# Nanobody variants against carnitinyl-CoA dehydratase

The target is carnitinyl-CoA dehydratase from Actinomycetes.

Target sequence: MPFLSSVGDVTELYLGTEGVELDEANPDNRFRLEWIDAVAGLLDRVASEPSKPLVITATGKFFTNGLDVDYVAANASGLPRYLDRVHELYVKLLTLPVPTVAAVNGHAFGAGAMLAVCADVRVMRTERGFWSLPEAALGMPFTRGMSSLIRTRLTDAAATEAMLTSRRYGAADAVAAGIMEEAVEVDGLLDRAREIAAERAPLCGPNLGLIKRGLRQPLIDDLQTTTPPTVL

Starting nanobody, numbered sequentially along the chain: QLQLVESGGGLVQAGGSLRLSCTASGRYLIMGWFRQGPGKEREFVARIVSITGSTYYADSVKGRFTISRDNAKNTLYLQMNSLKSEDTAVYYCAATSNWDGRFDDSYDSWGKGTRVTVSS

Predicted starting complex, target first:
Amino acid sequence: MPFLSSVGDVTELYLGTEGVELDEANPDNRFRLEWIDAVAGLLDRVASEPSKPLVITATGKFFTNGLDVDYVAANASGLPRYLDRVHELYVKLLTLPVPTVAAVNGHAFGAGAMLAVCADVRVMRTERGFWSLPEAALGMPFTRGMSSLIRTRLTDAAATEAMLTSRRYGAADAVAAGIMEEAVEVDGLLDRAREIAAERAPLCGPNLGLIKRGLRQPLIDDLQTTTPPTVL
Amino acid sequence: QLQLVESGGGLVQAGGSLRLSCTASGRYLIMGWFRQGPGKEREFVARIVSITGSTYYADSVKGRFTISRDNAKNTLYLQMNSLKSEDTAVYYCAATSNWDGRFDDSYDSWGKGTRVTVSS
């Protein structure tokens, strides 16, 4: 399960299980319902005492693999509500009253790629891992909110290529496309994310949250649009 | 862990047909077939996405090969028609719950392979 760790002047959100590199129940940090609830609860804790910036990361092969494939396959009638829960999670991260940095340690796919895009700044590990929106290649659509997120957070050129071709971006390619701000080797990845977060620490507080809501209001409106029953 | 067991390989004359099978022990987002010819790197053949039923084929096999799945038996098939000598390879069944199943490094589980030899 996801957890918080305090490291000096930075709070860290880990998307995986504390003390476990490989979690057999959720090895790729998929958006299981209990995982979504846990992350949302941890973000609420950060928001309730917004004194430190946030780094979001994981360990091992995945940052997050996105949607829970087992839930999606088994729950066709519940899929719109499930996607609305994912959108709510994005809104929480997008409006968090502290600076946020994603340290992308590995694969970030689909809904997981979009979670990374919700952070204010993204740094990515150089050695392995891809950022990718595989929906087109898999024959799946984007929701209105997901399309708005990608269009808002990336340049038009990067959003167009990523959404319409399902291209995989390694760290160097992601930086060249403006998807990631920096590419960093794994030994320095977390330290660099902490450094960026710490530089912005004086901005923590409710006023930053208000600024983010204003900055991102059209995107928030799209994410809060109820997903239609026939999205798939 | 997930087990994938291929069967159906063999020797066939050019222009002939074979059907490969792969029995799986669990549920996946994507199942697919890859092949490795003599002295070549492993290459994508076909995949099926469980949620959408969508199928995708390498250009070299499009129109000749058909991927399908029997959900009741949890079995993946590859029907190979109009076989050519270039189709000679070890064929591997692969599966993933990874949302990006286009490349062999996205697949979590692999069978041991079944050999197909197409004689001229």
């Amino acid at each position: 399960m996801p957890f918080l760790s305090s490291v000096g002047d930075v709070t860290e959100l880990y998307l995986g299980t504390e003390g476990v590199e490989l979690d057999e129940a959720n090895p790729d940090n998929r958006f299981r319902l209990e995982w979504i609830d846990a992350v949302a609860g941890l973000l609420d804790r950060v928001a309730s005492e917004p004194s430190k910036p946030l780094v979001i990361t994981a360990t091992g092969k995945f940052f997050t693999n996105g949607l829970d494939v087992d839930y999606v396959a088994a729950n066709a009638s519940g899929l719109p509500r499930y996607l609305d829960r994912v959108h709510e999670l994005y809104v929480k991260l997008l409006t968090l009253p502290v600076p946020t940095v994603a340290a992308v340690n590995g694969h970030a796919f689909g809904a997981g790629a979009m979670l990374a895009v919700c952070a204010d700044v993204r740094v990515m590990r150089t050695e392995r891992g891809f950022w990718s929106l595989p929906e087109a290649a898999l024959g799946m659509p984007f929701t209105r909110g997901m399309s708005s997120l990608i269009r808002t957070r990336l340049t038009d050129a990067a959003a167009t290529e990523a959404m319409l071709t399902s291209r995989r971006y390694g760290a160097a390619d992601a930086v060249a496309a403006g998807i990631m701000e920096e590419a960093v080797e794994v030994d320095g990845l977390l330290d660099r994310a902490r450094e960026i977060a710490a530089e912005r620490a004086p901005l923590c507080g409710p006023n930053l949250g208000l600024i983010k809501r204003g900055l991102r209001q059209p995107l928030i409106d799209d994410l809060q649009t109820t997903t239609p029953p026939t999205v798939l | 862990q997930l087990q994938l067991v291929e069967s159906g390989g063999g020797l066939v004359q050019a222009g002939g047909s074979l059907r490969l099978s792969c029995t799986a022990s669990g549920r996946y987002l994507i199942m697919g077939w890859f092949r490795q010819g003599p002295g070549k790197e492993r290459e994508f053949v076909a995949r099926i996405v469980s949620i959408t039923g969508s199928t995708y084929y390498a250009d070299s096999v499009k129109g000749r090969f058909t991927i399908s799945r029997d959900n009741a038996k949890n079995t993946l098939y590859l029907q190979m028609n109009s076989l050519k000598s270039e189709d000679t390879a070890v064929y591997y069944c692969a599966a993933t719950s990874n949302w990006d199943g286009r490349f062999d490094d996205s697949y979590d589980s692999w069978g041991k392979g079944t050999r197909v030899t197409v004689s001229s």

All structures here, and all verdicts on whether a mutation helps or harms binding, are computed rather than measured.

## Trial 1: Ser106→Asp

In the starting design, the first baseline, binder Ser106 only grazes target Arg168. Upon Ser106→Asp, the complex is predicted to form about as readily, and the baseline stays. Asp106 makes a salt bridge with Arg168, but the binder's Asp100 and Asp105 already pair with that arginine, so a third carboxylate probably adds little.

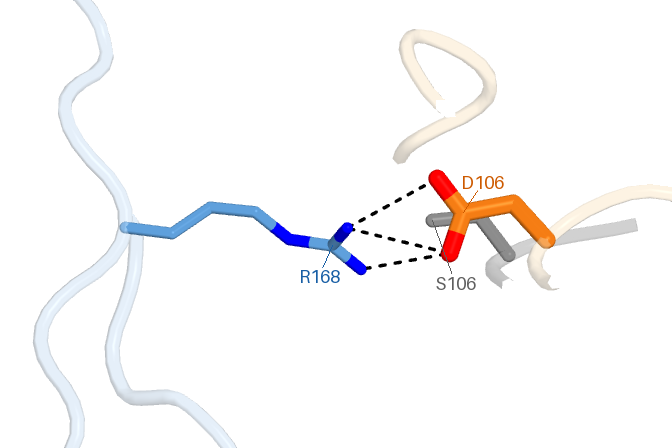
Ser106→Asp beside target Arg168, with the old side chain in gray, the new one in orange and the target in blue. Dashes in these pictures mark polar contacts in a single prediction; the description keeps to bonds found in a majority of the models.

## Trial 2: Leu29→Val

Binder Leu29, in CDR1, rests against target Val69. Adding Leu29→Val should make binding tighter, and this variant becomes the baseline.

Val29 touches both Val69 and Leu138 of the target. Binder Arg27 now meets target Asp70 and Ala73, a hydrogen bond to target Ser132 passes from binder Arg102 to Asp100, and binder Tyr56 stops packing against target Ala137. The shorter side chain may let the loop settle closer to both helical stretches of the site.

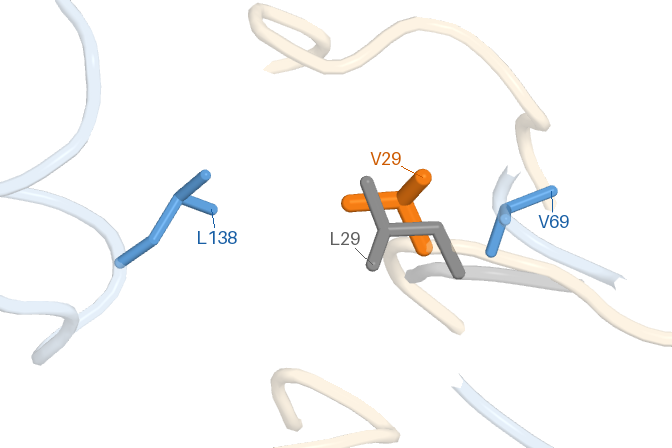
Leu29→Val with target Val69 and Leu138.

## Trial 3: Tyr28→Val

Binder Tyr28 makes only glancing contact with target Val69. Swapped into the baseline, Tyr28→Val is predicted to impair binding severely and is dropped.

Val28 has no stable target contact. Binder Ile30 loses target Leu138 and binder Asp100 loses target Ser132 and Pro134, although binder Arg102 gains contact with target Arg168. These scattered losses suggest that the tyrosine supports the shape of the binding loops.

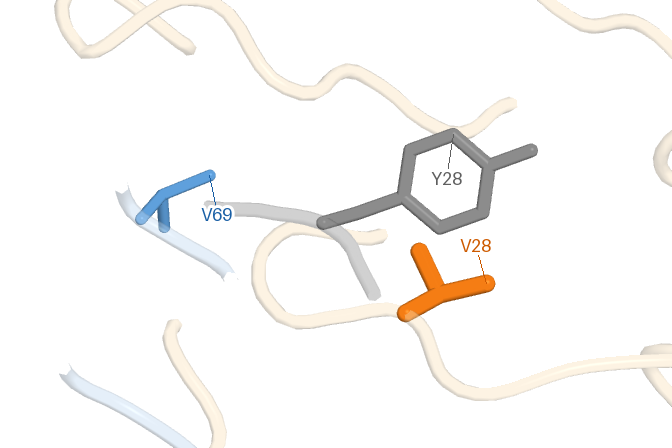
Tyr28→Val near target Val69.

## Trial 4: Gly101→Trp

Binder Gly101 lies in CDR3 and has no lasting contact with the target. The computed outcome of Gly101→Trp is a loss of binding, so glycine stays.

Trp101 lies against target Ala137 and Leu138, and a few contacts appear elsewhere, but binder Arg27, Asp100 and Arg102 lose their packing with target Ala73, Pro134 and Ala137, respectively. The bulky ring may unsettle its neighbours, or the loop may need glycine's backbone freedom.

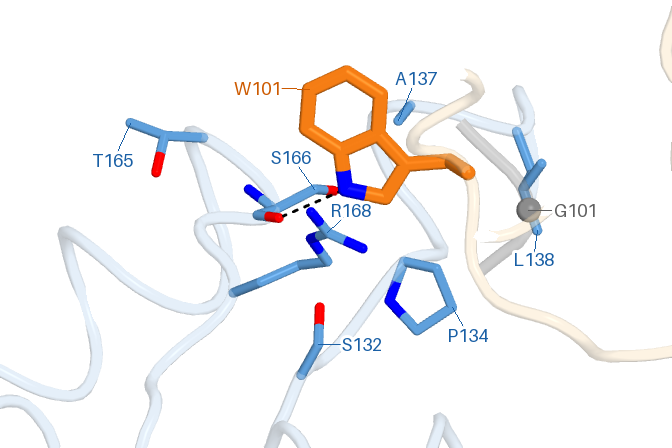
Gly101→Trp among target residues including Pro134, Ala137, Leu138 and Arg168.

## Trial 5: Asp100→Ser

Binder Asp100 holds target Arg168 through a salt bridge and a backbone hydrogen bond. It also touches target Phe109 and Pro134 and hydrogen-bonds to Ser132. Relative to the baseline, Asp100→Ser greatly weakens the predicted association and is not kept.

The variant cannot be placed reliably on the target. Serine can still form hydrogen bonds, so the likely cost is the missing negative charge opposite Arg168.

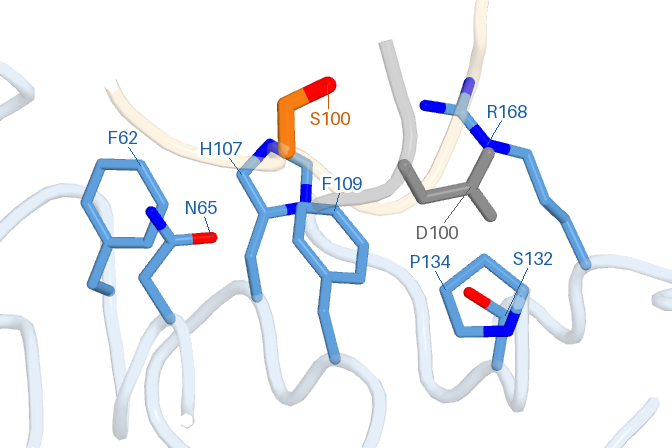
Asp100→Ser laid onto the baseline's pose, with target residues including Phe109, Ser132, Pro134 and Arg168.

## Trial 6: Gly101→Asp

This mutation puts an acidic side chain at binder Gly101, which has no steady partner on the target. Gly101→Asp is expected to hurt binding badly, and the baseline is unchanged.

No dependable bound arrangement emerges. Since tryptophan and aspartate both do worse despite their different chemistry, this spot plausibly needs glycine's flexibility or small size.

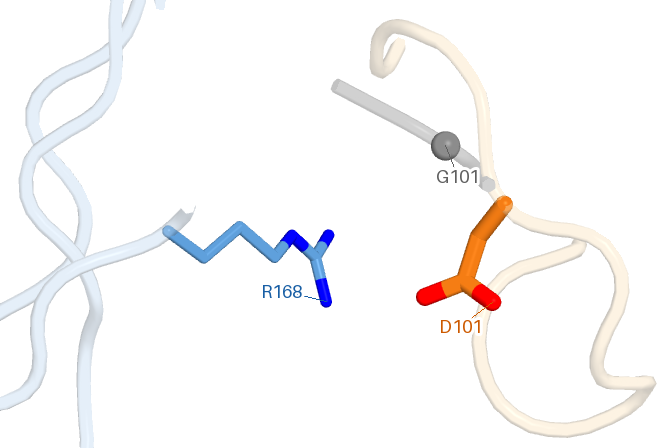
Gly101→Asp superimposed on the baseline's pose, near target Arg168.

## Trial 7: Tyr56→Met

Binder Tyr56, at the end of CDR2, hydrogen-bonds to the backbone of target Ala137. Upon Tyr56→Met, the modelled complex forms less readily, and the mutation is set aside.

Met56 does not steadily touch the target, and binder Arg47 bonds to the Ala137 backbone instead. Binder Arg27 gains a salt bridge with target Asp70 and binder Ile51 reaches target Met140, while binder Asp100 loses its bond to target Ser132. This mixed exchange does not clearly explain the decline.

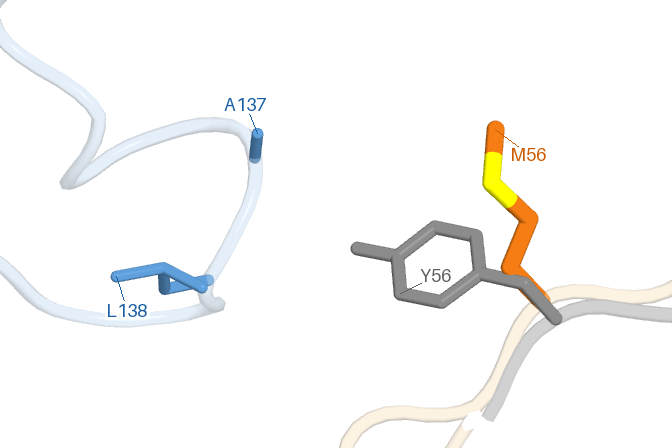
Tyr56→Met with target Ala137 and Leu138.

## Trial 8: Val49→Ile

Binder Val49 sits against target Leu138. Adding Val49→Ile should make binding much weaker, so valine is retained.

The variant's position on the target is too uncertain to assign contacts. Isoleucine is only one carbon larger, but Leu138 is already surrounded by binder side chains, and there may be no room for more.

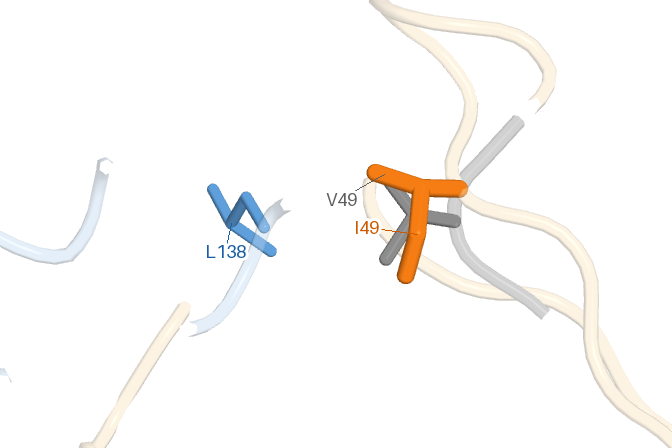
Val49→Ile next to target Leu138.

## Trial 9: Ile51→Pro

Binder Ile51, in CDR2, leans on target Val72. Introduced into the baseline, Ile51→Pro impairs predicted binding and is not carried forward.

Pro51 still touches Val72, but binder Arg27 loses contact with target Ala73. Proline restricts the backbone and offers less nonpolar surface, either of which could worsen the fit against this helix.

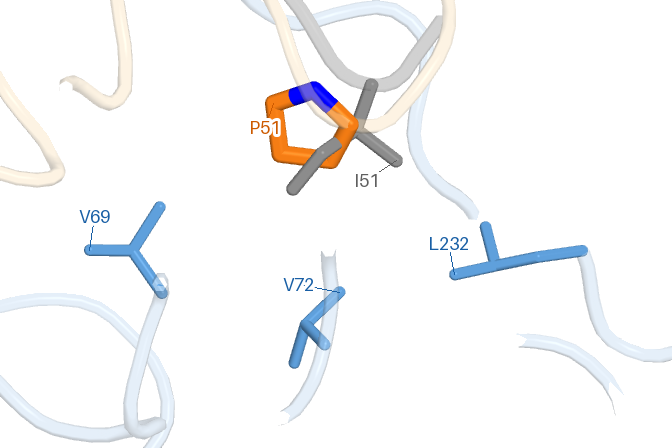
Ile51→Pro with target Val69, Val72 and Leu232.

## Trial 10: Tyr56→Ile

The baseline still has Tyr56, bonded to the backbone of target Ala137. The predicted outcome of Tyr56→Ile is a gain in binding, and it joins Leu29→Val in the new baseline.

Ile56 makes no persistent target contact. Binder Arg47 bonds to the Ala137 backbone, and target Arg168 gains a salt bridge with binder Asp105 while losing contact with binder Phe103. Methionine also brings in the Arg47 bond, so that bond alone cannot explain the gain. Isoleucine's β-branched shape may better support the local strand.

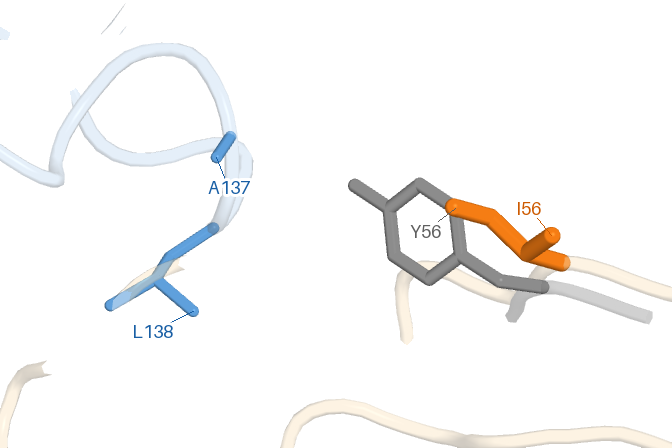
Tyr56→Ile with target Ala137 and Leu138.

## Trial 11: Ser106→Asp

In this baseline, binder Ser106 has no regular contact with the target. Relative to the baseline, Ser106→Asp sharply weakens the computed association and is discarded.

Asp106 bridges to target Arg168 while binder Asp105 loses its own bridge, and binder Val29 comes away from target Leu138. Binder Ser97, Asp100 and Phe103 gain contacts, apparently without compensating. The adjacent aspartates may compete for the arginine here. The same mutation is neutral in the starting design, so its predicted effect depends on the background.

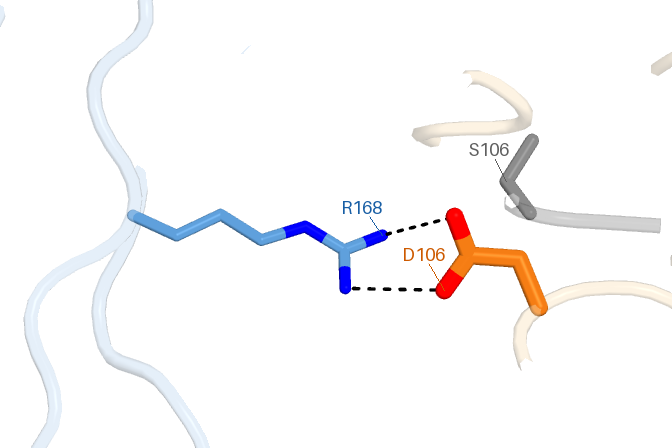
Ser106→Asp beside target Arg168.

## Trial 12: Thr52→Gln

Binder Thr52, in CDR2, hydrogen-bonds to the backbone of target Leu138 and nestles against Gly139. Thr52→Gln is predicted to hurt binding greatly, and threonine stays.

No trustworthy model of the complex results. Glutamine is polar too, but its longer side chain probably overshoots a backbone partner that lies so close.

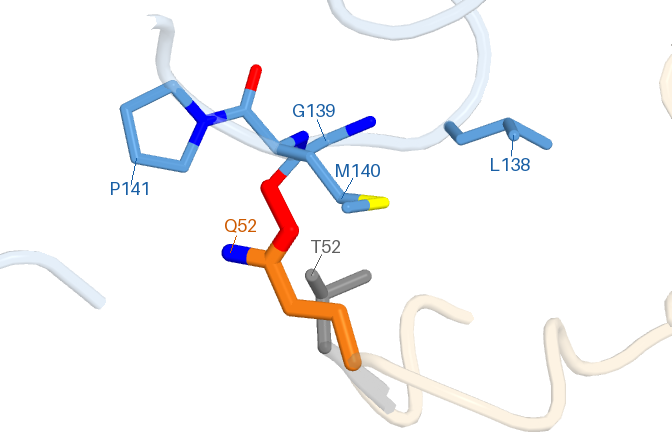
Thr52→Gln with target Leu138, Gly139, Met140 and Pro141.

## Trial 13: Thr52→Ser

Serine keeps the hydroxyl of binder Thr52, the partner of target Leu138 and Gly139, and removes its methyl group. Upon Thr52→Ser, the complex is expected to form far less readily, so the baseline stands.

The bound position is again uncertain, and a hydroxyl alone seems insufficient. Together with the glutamine result, this suggests that threonine's short, branched shape both orients the hydrogen bond and supplies packing.

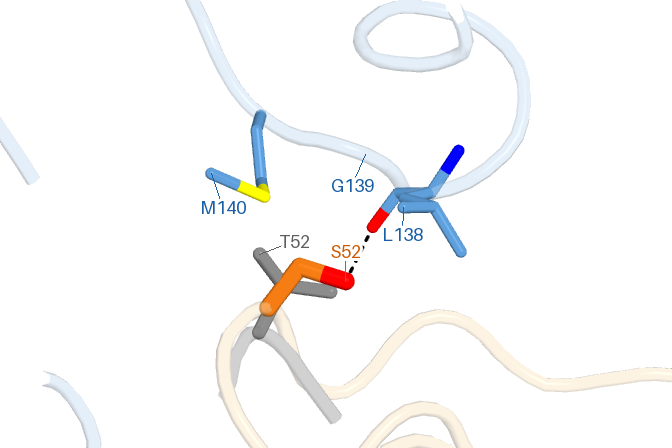
Thr52→Ser with target Leu138, Gly139 and Met140.

## Trial 14: Tyr28→Phe

This mutation removes the hydroxyl from binder Tyr28, which just brushes target Val69. Adding Tyr28→Phe should make binding weaker, and it is not adopted.

Phe28 brushes Val69 in the same way, so the contacts offer no explanation. The decline is milder than with valine, though on a different baseline, hinting that both ring and hydroxyl matter within the binder.

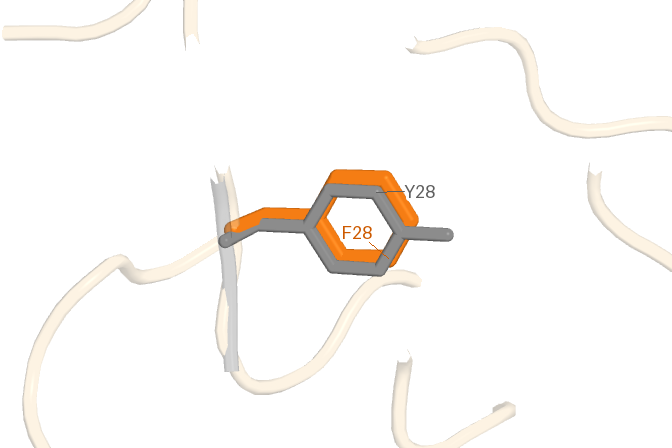
Tyr28→Phe, with no target residue close enough to be drawn.

## Trial 15: Asp100→Ser

Binder Asp100 now touches target Phe109 and keeps its salt bridge with target Arg168. Swapped into this baseline, Asp100→Ser strongly impairs modelled binding and is left out.

As before, the variant finds no convincing placement. The baseline's other bridge to Arg168, from binder Asp105, apparently cannot stand in for the one at position 100.

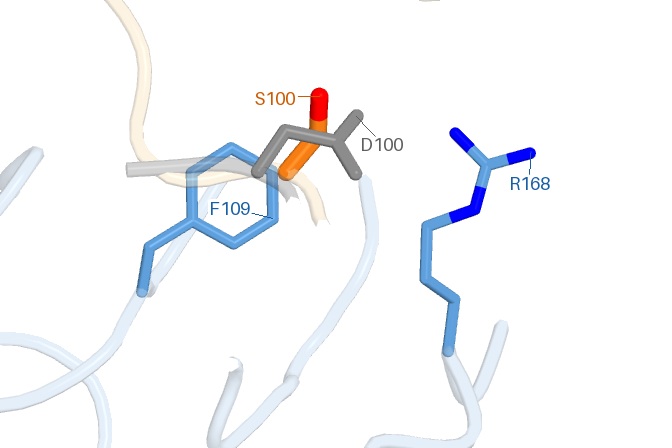
Asp100→Ser with target Phe109 and Arg168.

## Trial 16: Asp100→Pro

Here proline replaces binder Asp100, opposite target Phe109 and Arg168. The predicted outcome of Asp100→Pro is a large loss of binding, and aspartate remains.

The complex is too poorly defined to describe. Proline constrains the backbone, but serine also fares badly, so the lost charge is the simplest common explanation.

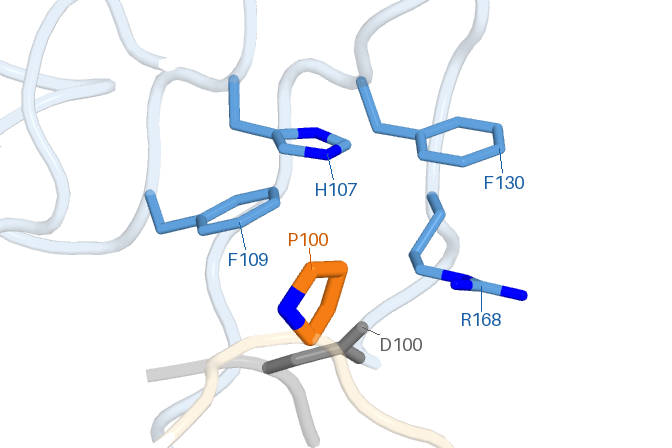
Asp100→Pro with target His107, Phe109, Phe130 and Arg168.

## Final design: Leu29→Val/Tyr56→Ile

The best design of the series carries Leu29→Val/Tyr56→Ile. Its predicted binding is far better than that of the starting nanobody, and its interface is modelled with moderate confidence.

Final sequence: QLQLVESGGGLVQAGGSLRLSCTASGRYVIMGWFRQGPGKEREFVARIVSITGSTIYADSVKGRFTISRDNAKNTLYLQMNSLKSEDTAVYYCAATSNWDGRFDDSYDSWGKGTRVTVSS

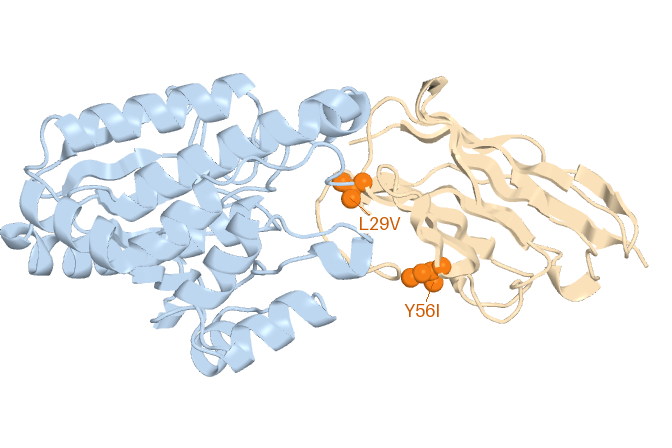
The whole final complex, with the target in pale blue, the binder in pale orange and the side chains from Leu29→Val/Tyr56→Ile as orange spheres.

## What this target wants from a binder

The predictions favor closely fitted nonpolar side chains around target Val69, Val72 and Leu138. Binder Val29, Ile30, Val49, Ile51 and Trp99 cover this patch, with valine preferred over the larger residue compared at both 29 and 49. They also favor threonine at 52, bonded to the Leu138 backbone. Binder Ser97, Asn98 and Trp99 engage the target loop holding Phe62, Asn65 and Leu67, though no trial tests them.

Opposite target Arg168, the predictions favor a negative charge at binder position 100, accompanied by Asp105. Binder positions with little direct contact matter too: tyrosine is preferred at 28, isoleucine at 56 and glycine at 101.

The changes predicted to be worth avoiding in the binder are removing the charge of Asp100, lengthening or trimming Thr52, enlarging Val49, putting proline at 51, replacing Tyr28 or Gly101, and adding another aspartate at 106. A new contact, even a salt bridge, does not by itself improve predicted binding.